The surface covered by this nanobody ran from an acidic patch, across a few short strands, to a helix with an exposed hydrophobic face. It belonged to a bacterial polymerase beta nucleotidyltransferase domain-containing protein.

Target sequence: MTPQHYPEDQLKADILSIAKKHFDLLTTKIFIFGSRATDKGDDRSDIDLGIESNPPISLDSLQKFKEELDNLNTLYTIDVVNFNQVSSEFNKVASQKKIYLN

Starting nanobody: QVQLVESGGGLVQPGGSLRLSCAASGFTDRILIMAWFRQAPGKEREGVSWLFTKSGGTTYVDSVKDRFTISRHNANNTVYLQMNMLKPEDTAIYYCAALAYSPDGDTGGPIEYWGQGTQVTVSS

This is the structural model for those sequences.
């Protein structure tokens, strides 16, 4: 058993708690995508976190969100992708395996 | 910069096979997804199959499942699409595409790269 593993439910809760400080969660959706969304749970994989919002979030809010995520006591690298800049074609690809936190 | 070059398209009879290749070059370390899209005449471009580069996980649109296989040759960042049991409805321009992190810490959003496309024609 590796003590490096942050419990997944706690990580999701902490991410959502941080997001609430910076975004309006009624208009902003936060989700996990990529390898962790596919049920191939390799504990050493980066966590790919996506954000979609209408109206779009500000770059300042995104930067502050990323900074607080970096302060979490976890061995994972949390990579944040703003999906408002992703084409509808690629969004459809990514959306087939999204796990929404809100 | 990432550059994508497709090859392997052509004319084939129904039931036949083709193998498409996509060679990626440049700053490929930041690529999250390598994907094949296709655009049939008069239709919007749609995703066909994609691969997540960190895990190697693969996904297929339902219409090609069990007929198409996406794979990757790690040594040269080449992604393949093996297309078997081809049908006239598979006729399209096939595009290789990649979704990559922004080089400046991901605050500017991801960057999409697209190849030029290769024609696949399935005709009796």
């Amino acid at each position: 058993m590796t003590p490096q593993h942050y419990p997944e439910d706690q990580l999701k809760a902490d991410i959502l708690s941080i997001a609430k400080k910076h975004f309006d969660l009624l208009t902003t959706k936060i989700f996990i995508f990529g390898s962790r969304a596919t049920d191939k749970g390799d504990d050493r994989s980066d966590i790919d976190l996506g954000i979609e919002s209408n109206p779009p979030i500000s770059l300042d809010s995104l930067q502050k969100f990323k900074e607080e995520l970096d302060n979490l006591n976890t061995l994972y690298t949390i990579d944040v992708v703003n999906f408002n800049q992703v084409s509808s074609e690629f969004n459809k690809v990514a959306s087939q395996k999204k796990i929404y936190l809100n | 910069q990432v550059q994508l070059v497709e090859s392997g398209g052509g004319l084939v009879q129904p039931g036949g096979s083709l193998r498409l290749s996509c060679a990626a070059s440049g700053f490929t370390d930041r690529i999250l997804i390598m994907a094949w899209f296709r655009q049939a005449p008069g239709k919007e471009r749609e995703g066909v199959s994609w691969l997540f580069t960190k895990s190697g996980g693969t996904t297929y649109v339902d219409s090609v499942k069990d007929r198409f296989t996406i794979s990757r040759h790690n040594a040269n960042n080449t992604v393949y699409l093996q297309m078997n049991m081809l049908k006239p409805e598979d006729t399209a321009i096939y595009y290789c595409a990649a979704l990559a992190y922004s080089p400046d810490g991901d605050t500017g959003g991801p960057i999409e790269y697209w190849g030029q496309g290769t024609q696949v024609t399935v005709s009796s």

All structures and effects on binding were computed, not measured. Numbering is sequential along each chain and follows no antibody scheme.

At the start, binder residues I33, A35, F37, A97, L99, E112 and W114 surrounded F90 on the target helix. The binder's R45 paired with target E89, and its K54 with the acidic patch of D46, D48 and D79. Each trial was built on, and compared with, the best design so far, the template.

## Trial 1: G109

Introduced into the binder, G109->N gave an improved predicted affinity. This CDR3 glycine had only grazed target Q85, whereas the asparagine packed against it and hydrogen-bonded to target N82. The neighbouring binder residue G108 also gained a backbone hydrogen bond with N82, which suggested a better anchored loop. The variant became the template.

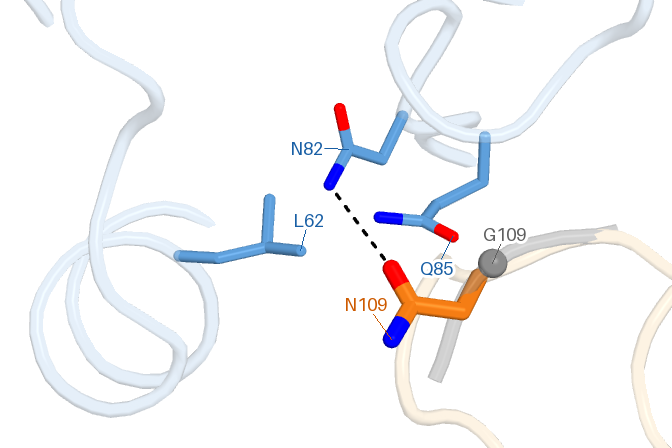
G109->N near target L62, N82 and Q85, with the old side chain gray, the new one orange and target residues blue. Only one of the repeated predictions is pictured each time, with dashes for its possible hydrogen bonds; the text goes by what most predictions agree on, which may be fewer bonds.

## Trial 2: L99 and N109

With L99->S and N109->T introduced, the predicted affinity fell sharply. Binder L99 had rested on target F90 and N109 had bonded to target N82, but the variant could not be placed reliably. Losing hydrophobic bulk beside F90 was a plausible cause, though the two mutations were not separated.

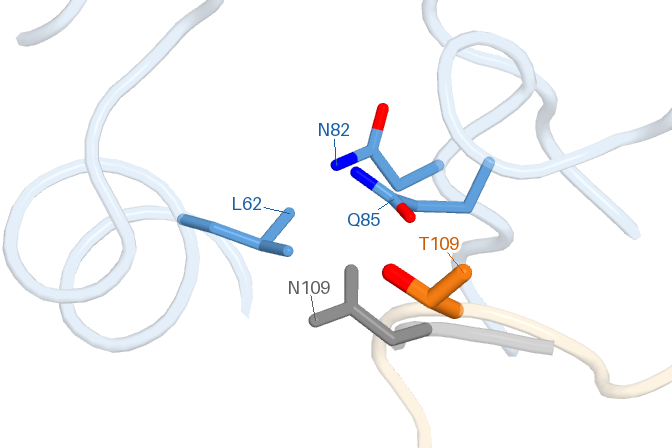
N109->T, laid onto the template's pose, near target L62, N82 and Q85.

## Trial 3: I33 and G108

When I33->F and G108->R were introduced into the template, modelled binding was weakened. The new CDR1 phenylalanine still met target F90, but binder A35 no longer did, and binder R45 and Y101 lost packing too. Position 108 exchanged its backbone bond with target N82 for one to K66. Either larger side chain could have shifted the fit.

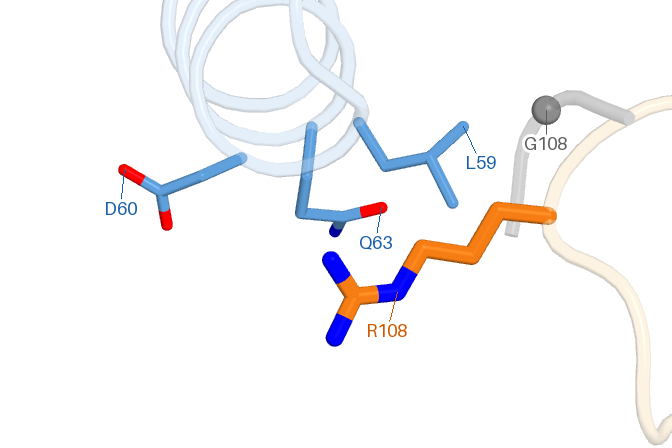
G108->R, with the old binder laid onto the new pose, near target L59, D60 and Q63.

## Trial 4: K54 and D106

As I read the prediction, K54->R with D106->Y was a non-event for binding. The CDR2 arginine kept salt bridges to target D46 and D79, though not D48. The tyrosine gave up the aspartate's bridge to target K66 and only brushed Q63, so that ion pair appeared dispensable. Neither mutation was kept.

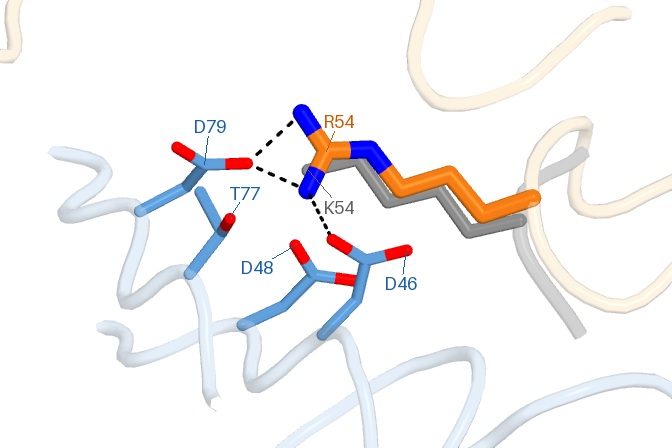
K54->R near target D46, D48 and D79.

## Trial 5: L32, A35 and S55

For the variant with L32->V, A35->R and S55->T, computed affinity fell steeply, and no dependable pose emerged. Binder L32 and S55 had made only glancing contacts, while A35 had sat against target F90. I suspected that a long, charged arginine could not fit that hydrophobic space, but it was never tried alone.

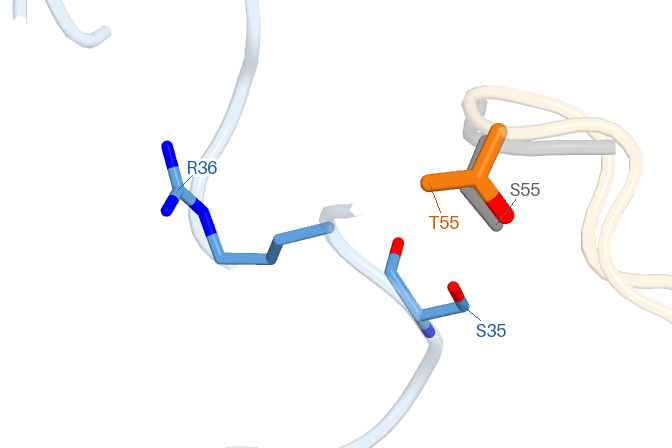
S55->T, laid onto the template's pose, near target S35 and R36.

## Trial 6: A98 and G108

The A98->I, G108->E variant, set against the template, was predicted to be an equivalent binder. Position 98 stayed at the fringe of target F90. The glutamate packed against target L62 and formed a salt bridge with K66, but the hydrogen bonds to target N82 disappeared, as did binder K54's bridge to D46. Gains and losses may have cancelled, and the template stood.

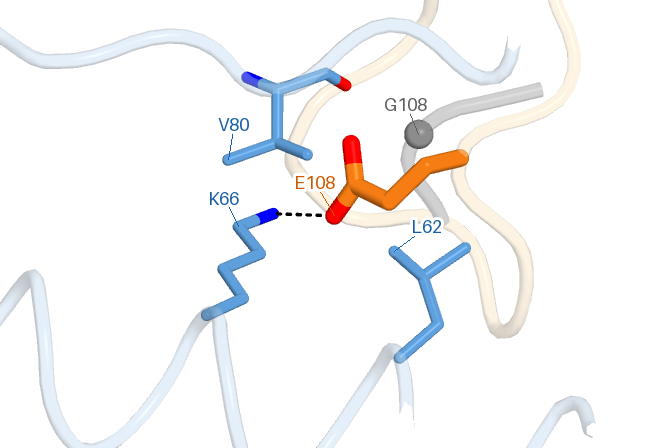
G108->E near target L62, K66 and V80.

## Trial 7: L99 and D106

Together, L99->P and D106->R gave a severely compromised predicted affinity, with no trustworthy placement on the target. Proline removed the leucine that had covered target F90 and may have distorted CDR3. Arginine put a positive charge where aspartate had paired with target K66. Since tyrosine at 106 had been tolerated, I leaned toward the proline as the cause, without excluding charge repulsion.

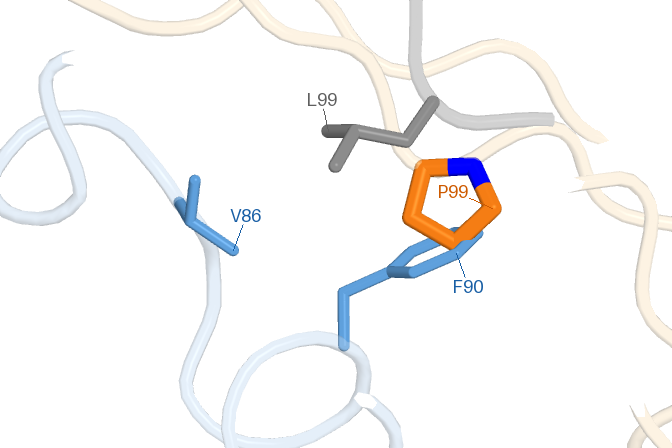
L99->P, laid onto the template's pose, near target V86 and F90.

## Trial 8: L32, L99 and E112

With L32->F, L99->T and E112->D introduced, modelled affinity dropped a long way. The phenylalanine reached target V81, and the threonine still touched F90, though with less nonpolar surface to offer. The shorter acid at 112 kept one hydrogen bond to target S87 but lost the one to its backbone. Binder K54 also let go of target D46. No single mutation could be blamed.

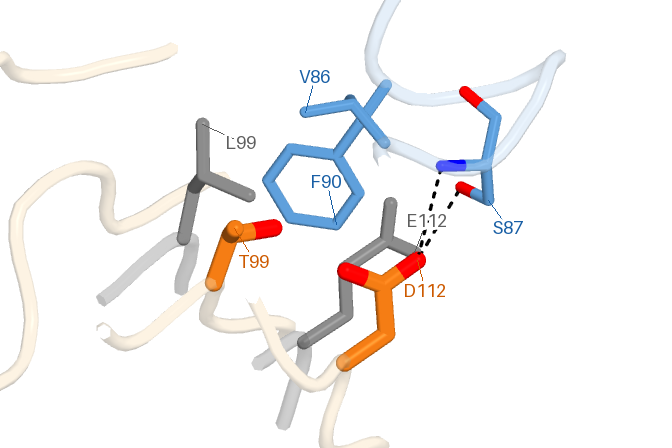
E112->D and L99->T near target V86, S87 and F90.

## Trial 9: S55 and A97

When S55->P and A97->P entered the template, predicted binding was essentially unchanged. Proline 55 remained marginal at target S35, and proline 97 lay against F90 as alanine had. Binder R30 gained bridges to target D48 and D79 while binder K54 lost its own to D79, a reshuffling with no evident benefit. Neither proline was retained.

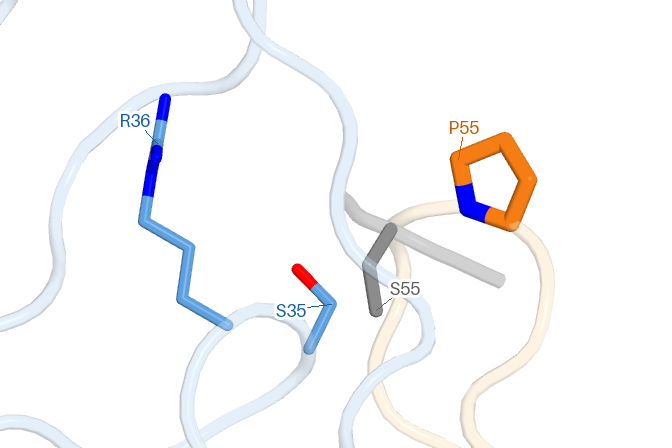
S55->P near target S35 and R36.

## Trial 10: K54 and S55

To my eye, K54->R with S55->Y was a gain for predicted binding. The arginine bridged all three aspartates of the target's acidic patch and added packing against D48. Where serine had hardly reached the target, tyrosine lay against S35 and S45 and hydrogen-bonded to the D46 backbone. Binder R30 also bridged target D48 and D79, and binder L32 settled on V81.

The arginine had brought no gain alongside D106->Y, which hinted at the tyrosine or the pairing, although neither was isolated. Both were carried into the new template.

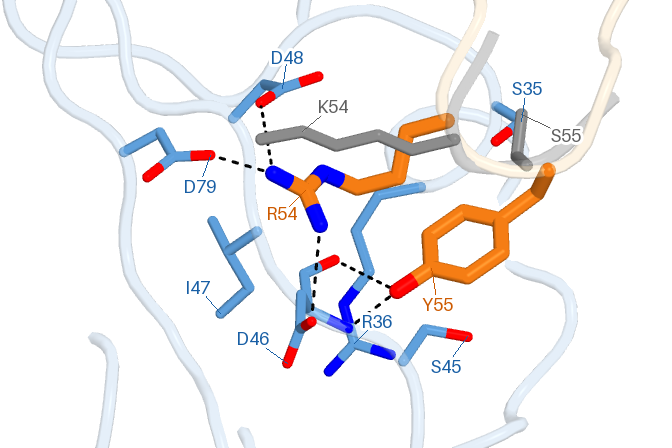
K54->R and S55->Y near target S35, S45, D46, D48 and D79.

## Trial 11: I33 and L99

For the I33->V, L99->Y variant, expected affinity fell far below the template's. Both new side chains still contacted target F90, and the tyrosine hydrogen-bonded to S87. However, the leucine's packing against target V86 was lost, and binder A35 came away from F90. New hydrogen bonds from CDR3 apparently could not make up for a poorer hydrophobic fit.

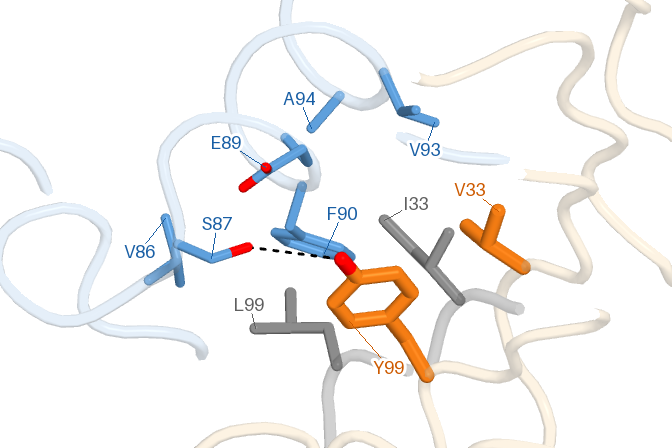
L99->Y and I33->V near target V86, S87, F90 and V93.

## Trial 12: T107

The T107->D variant was modelled as a weaker binder than the template. Threonine had skimmed target L62 and Q63, while aspartate lay against K66 without forming a salt bridge. Farther off, binder R30 and R54 lost their bridges to target D48, and binder F52 left K97, so the cost may have been indirect.

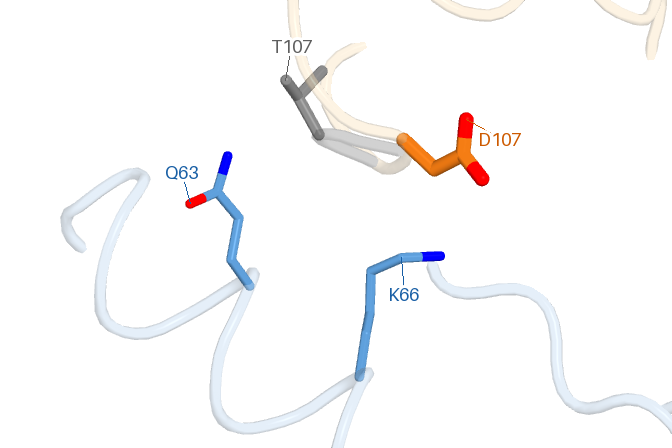
T107->D near target Q63 and K66.

## Trial 13: G108

Introduced alone, G108->D compromised the predicted affinity. The aspartate kept glycine's backbone bond with target N82, packed against L62 and K66, and formed a salt bridge with the lysine. These contacts did not explain the loss. The cost of stripping water from a carboxylate was one possibility.

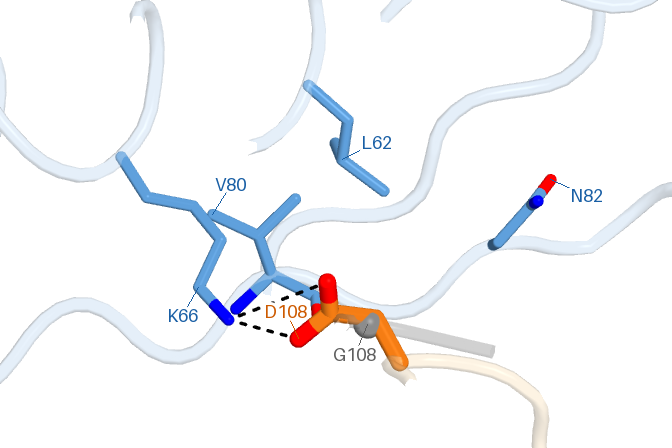
G108->D near target L62, K66, V80 and N82.

## Trial 14: F52 and Y55

With F52->L and Y55->F in place, computed affinity declined. Binder F52 had spanned target F33, G34, A94 and K97, of which leucine reached only G34. Without its hydroxyl, residue 55 lost the bond to the target's D46 backbone and most of its packing. Both mutations thinned the CDR2 contact, and either could have mattered.

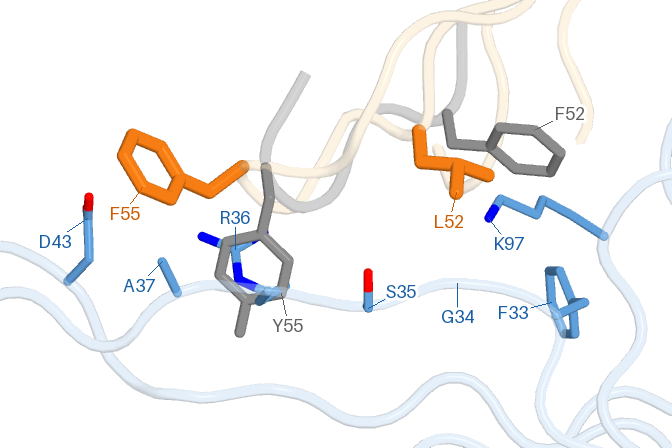
Y55->F and F52->L near target F33, G34, S35 and K97.

## Trial 15: W50 and D106

When W50->F and D106->Y were put into the template, predicted binding weakened. Phenylalanine still packed against target V93, but it lacked the indole NH to bond to that residue's backbone, and it traded Q96 for A94. Binder position 106 made little contact before or after, so losing the tryptophan seemed the likelier cause.

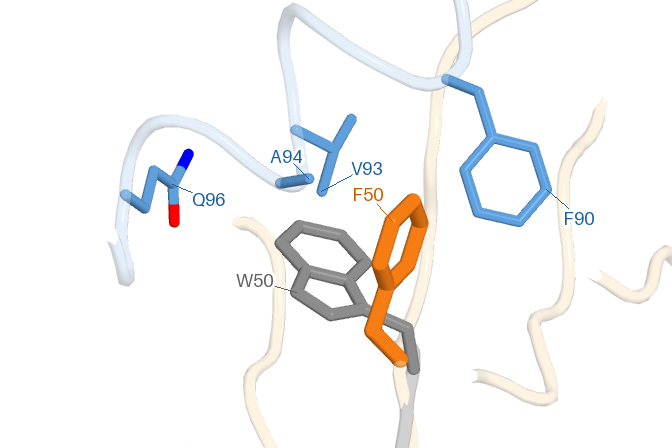
W50->F near target V93, A94 and Q96.

## Trial 16: Y101 and G108

The way I saw it, Y101->V with G108->A made no real difference to modelled binding. Valine gave up the tyrosine's packing against target D79 and V81. Alanine gained contact with target L62 and V80 and preserved the backbone bond to N82. The effects were either small or offsetting, and the template stayed.

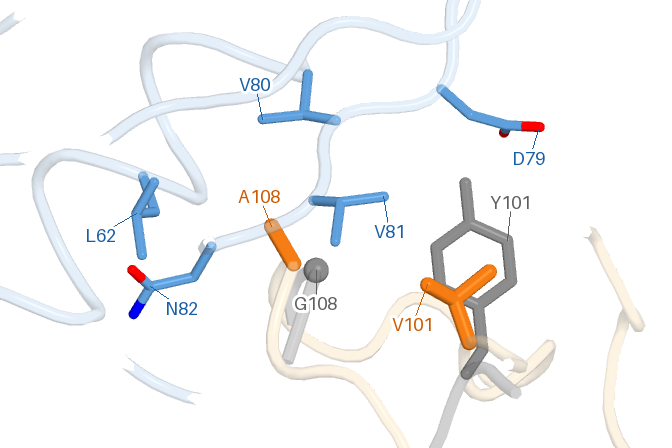
G108->A and Y101->V near target L62, D79, V80, V81 and N82.

## Trial 17: Y101

For the Y101->L variant, predicted affinity stayed level. Leucine held on to target D79 but not V81, suggesting that an aromatic ring was optional here. Binder R30's bridge to target D48 also went, at no apparent cost. The template kept its tyrosine.

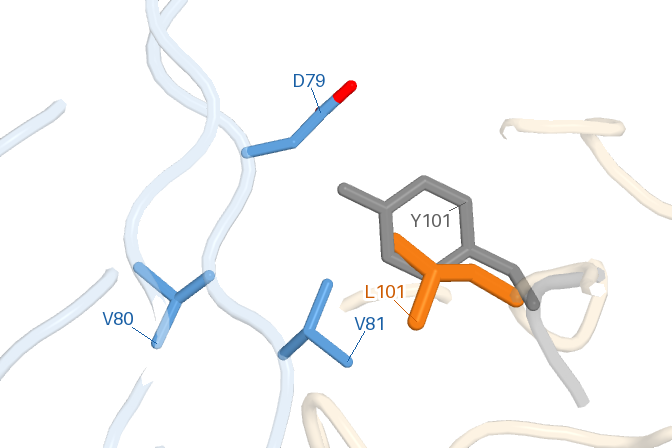
Y101->L near target D79, V80 and V81.

## Trial 18: G57, G105 and G108

The variant with G57->A, G105->S and G108->N was predicted to be a stronger binder than the template. Positions 57 and 105, previously without stable contacts, now grazed target S35 and K66 respectively. The asparagine retained the backbone bond with target N82, packed against L62 and K66, and hydrogen-bonded to K66 and the V80 backbone.

An amide can donate a hydrogen bond where a carboxylate cannot, which might explain the contrast with G108->D. Replacing the other two glycines could also have stiffened the loops, so the credit remained shared. All three were carried forward.

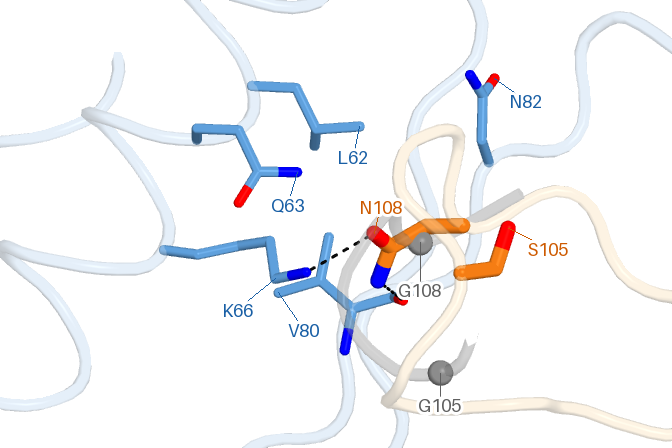
G108->N and G105->S near target L62, K66, V80 and N82.

## Trial 19: E112

Introduced into the binder, E112->Y left the predicted affinity badly compromised. Glutamate had bonded to both the side chain and backbone of target S87. Tyrosine bonded to the backbone of target Q85, V86 and S87 and still met F90, but the bond to the serine hydroxyl went, along with binder R45's packing against E89. Those changes hardly accounted for so large a drop.

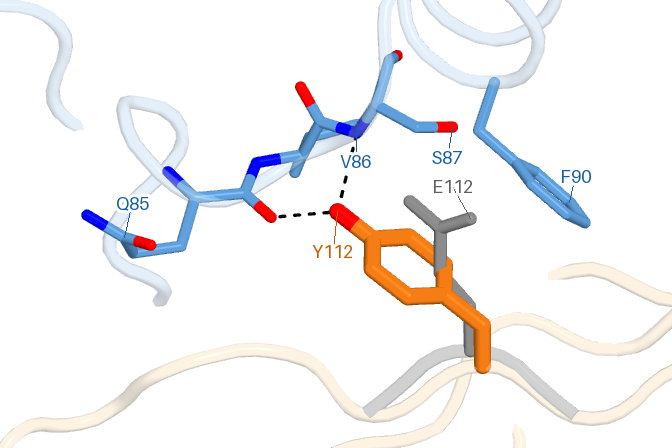
E112->Y near target Q85, V86, S87 and F90.

## The resulting design

The best design came from trial 18 and carried K54->R, S55->Y, G57->A, G105->S, G108->N and G109->N. Its predicted binding was far better than the starting nanobody's, although the interface was modelled with only moderate confidence.

Final sequence: QVQLVESGGGLVQPGGSLRLSCAASGFTDRILIMAWFRQAPGKEREGVSWLFTRYGATTYVDSVKDRFTISRHNANNTVYLQMNMLKPEDTAIYYCAALAYSPDSDTNNPIEYWGQGTQVTVSS

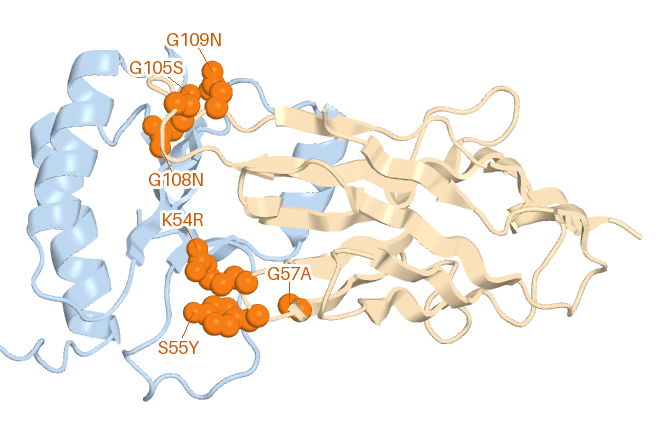
The final complex, with the target pale blue, the binder pale orange and side chains that differ from the start as orange spheres.

## What this target wants

The predictions favored a close hydrophobic fit around target F90 and V93, built from the binder's I33, small A35, L99 and aromatic F37, W50 and W114, with E112 bonding to target S87. Every variant that replaced L99 or E112 fared far worse, though L99 was never changed alone.

At the target's acidic patch, they favored positive binder side chains at 30 and 54, supported by phenylalanine at 52 and a tyrosine at 55 that reached the target backbone. Along target K66, V80 and N82, they favored neutral amides at binder positions 108 and 109. Position 101 tolerated smaller hydrophobic residues.

They argued against acids at binder positions 107 and 108, which brought no gain even when a salt bridge formed. Mostly on the evidence of combined mutations, they also argued against trimming the CDR2 aromatics and against putting large or charged side chains into the pocket that held target F90.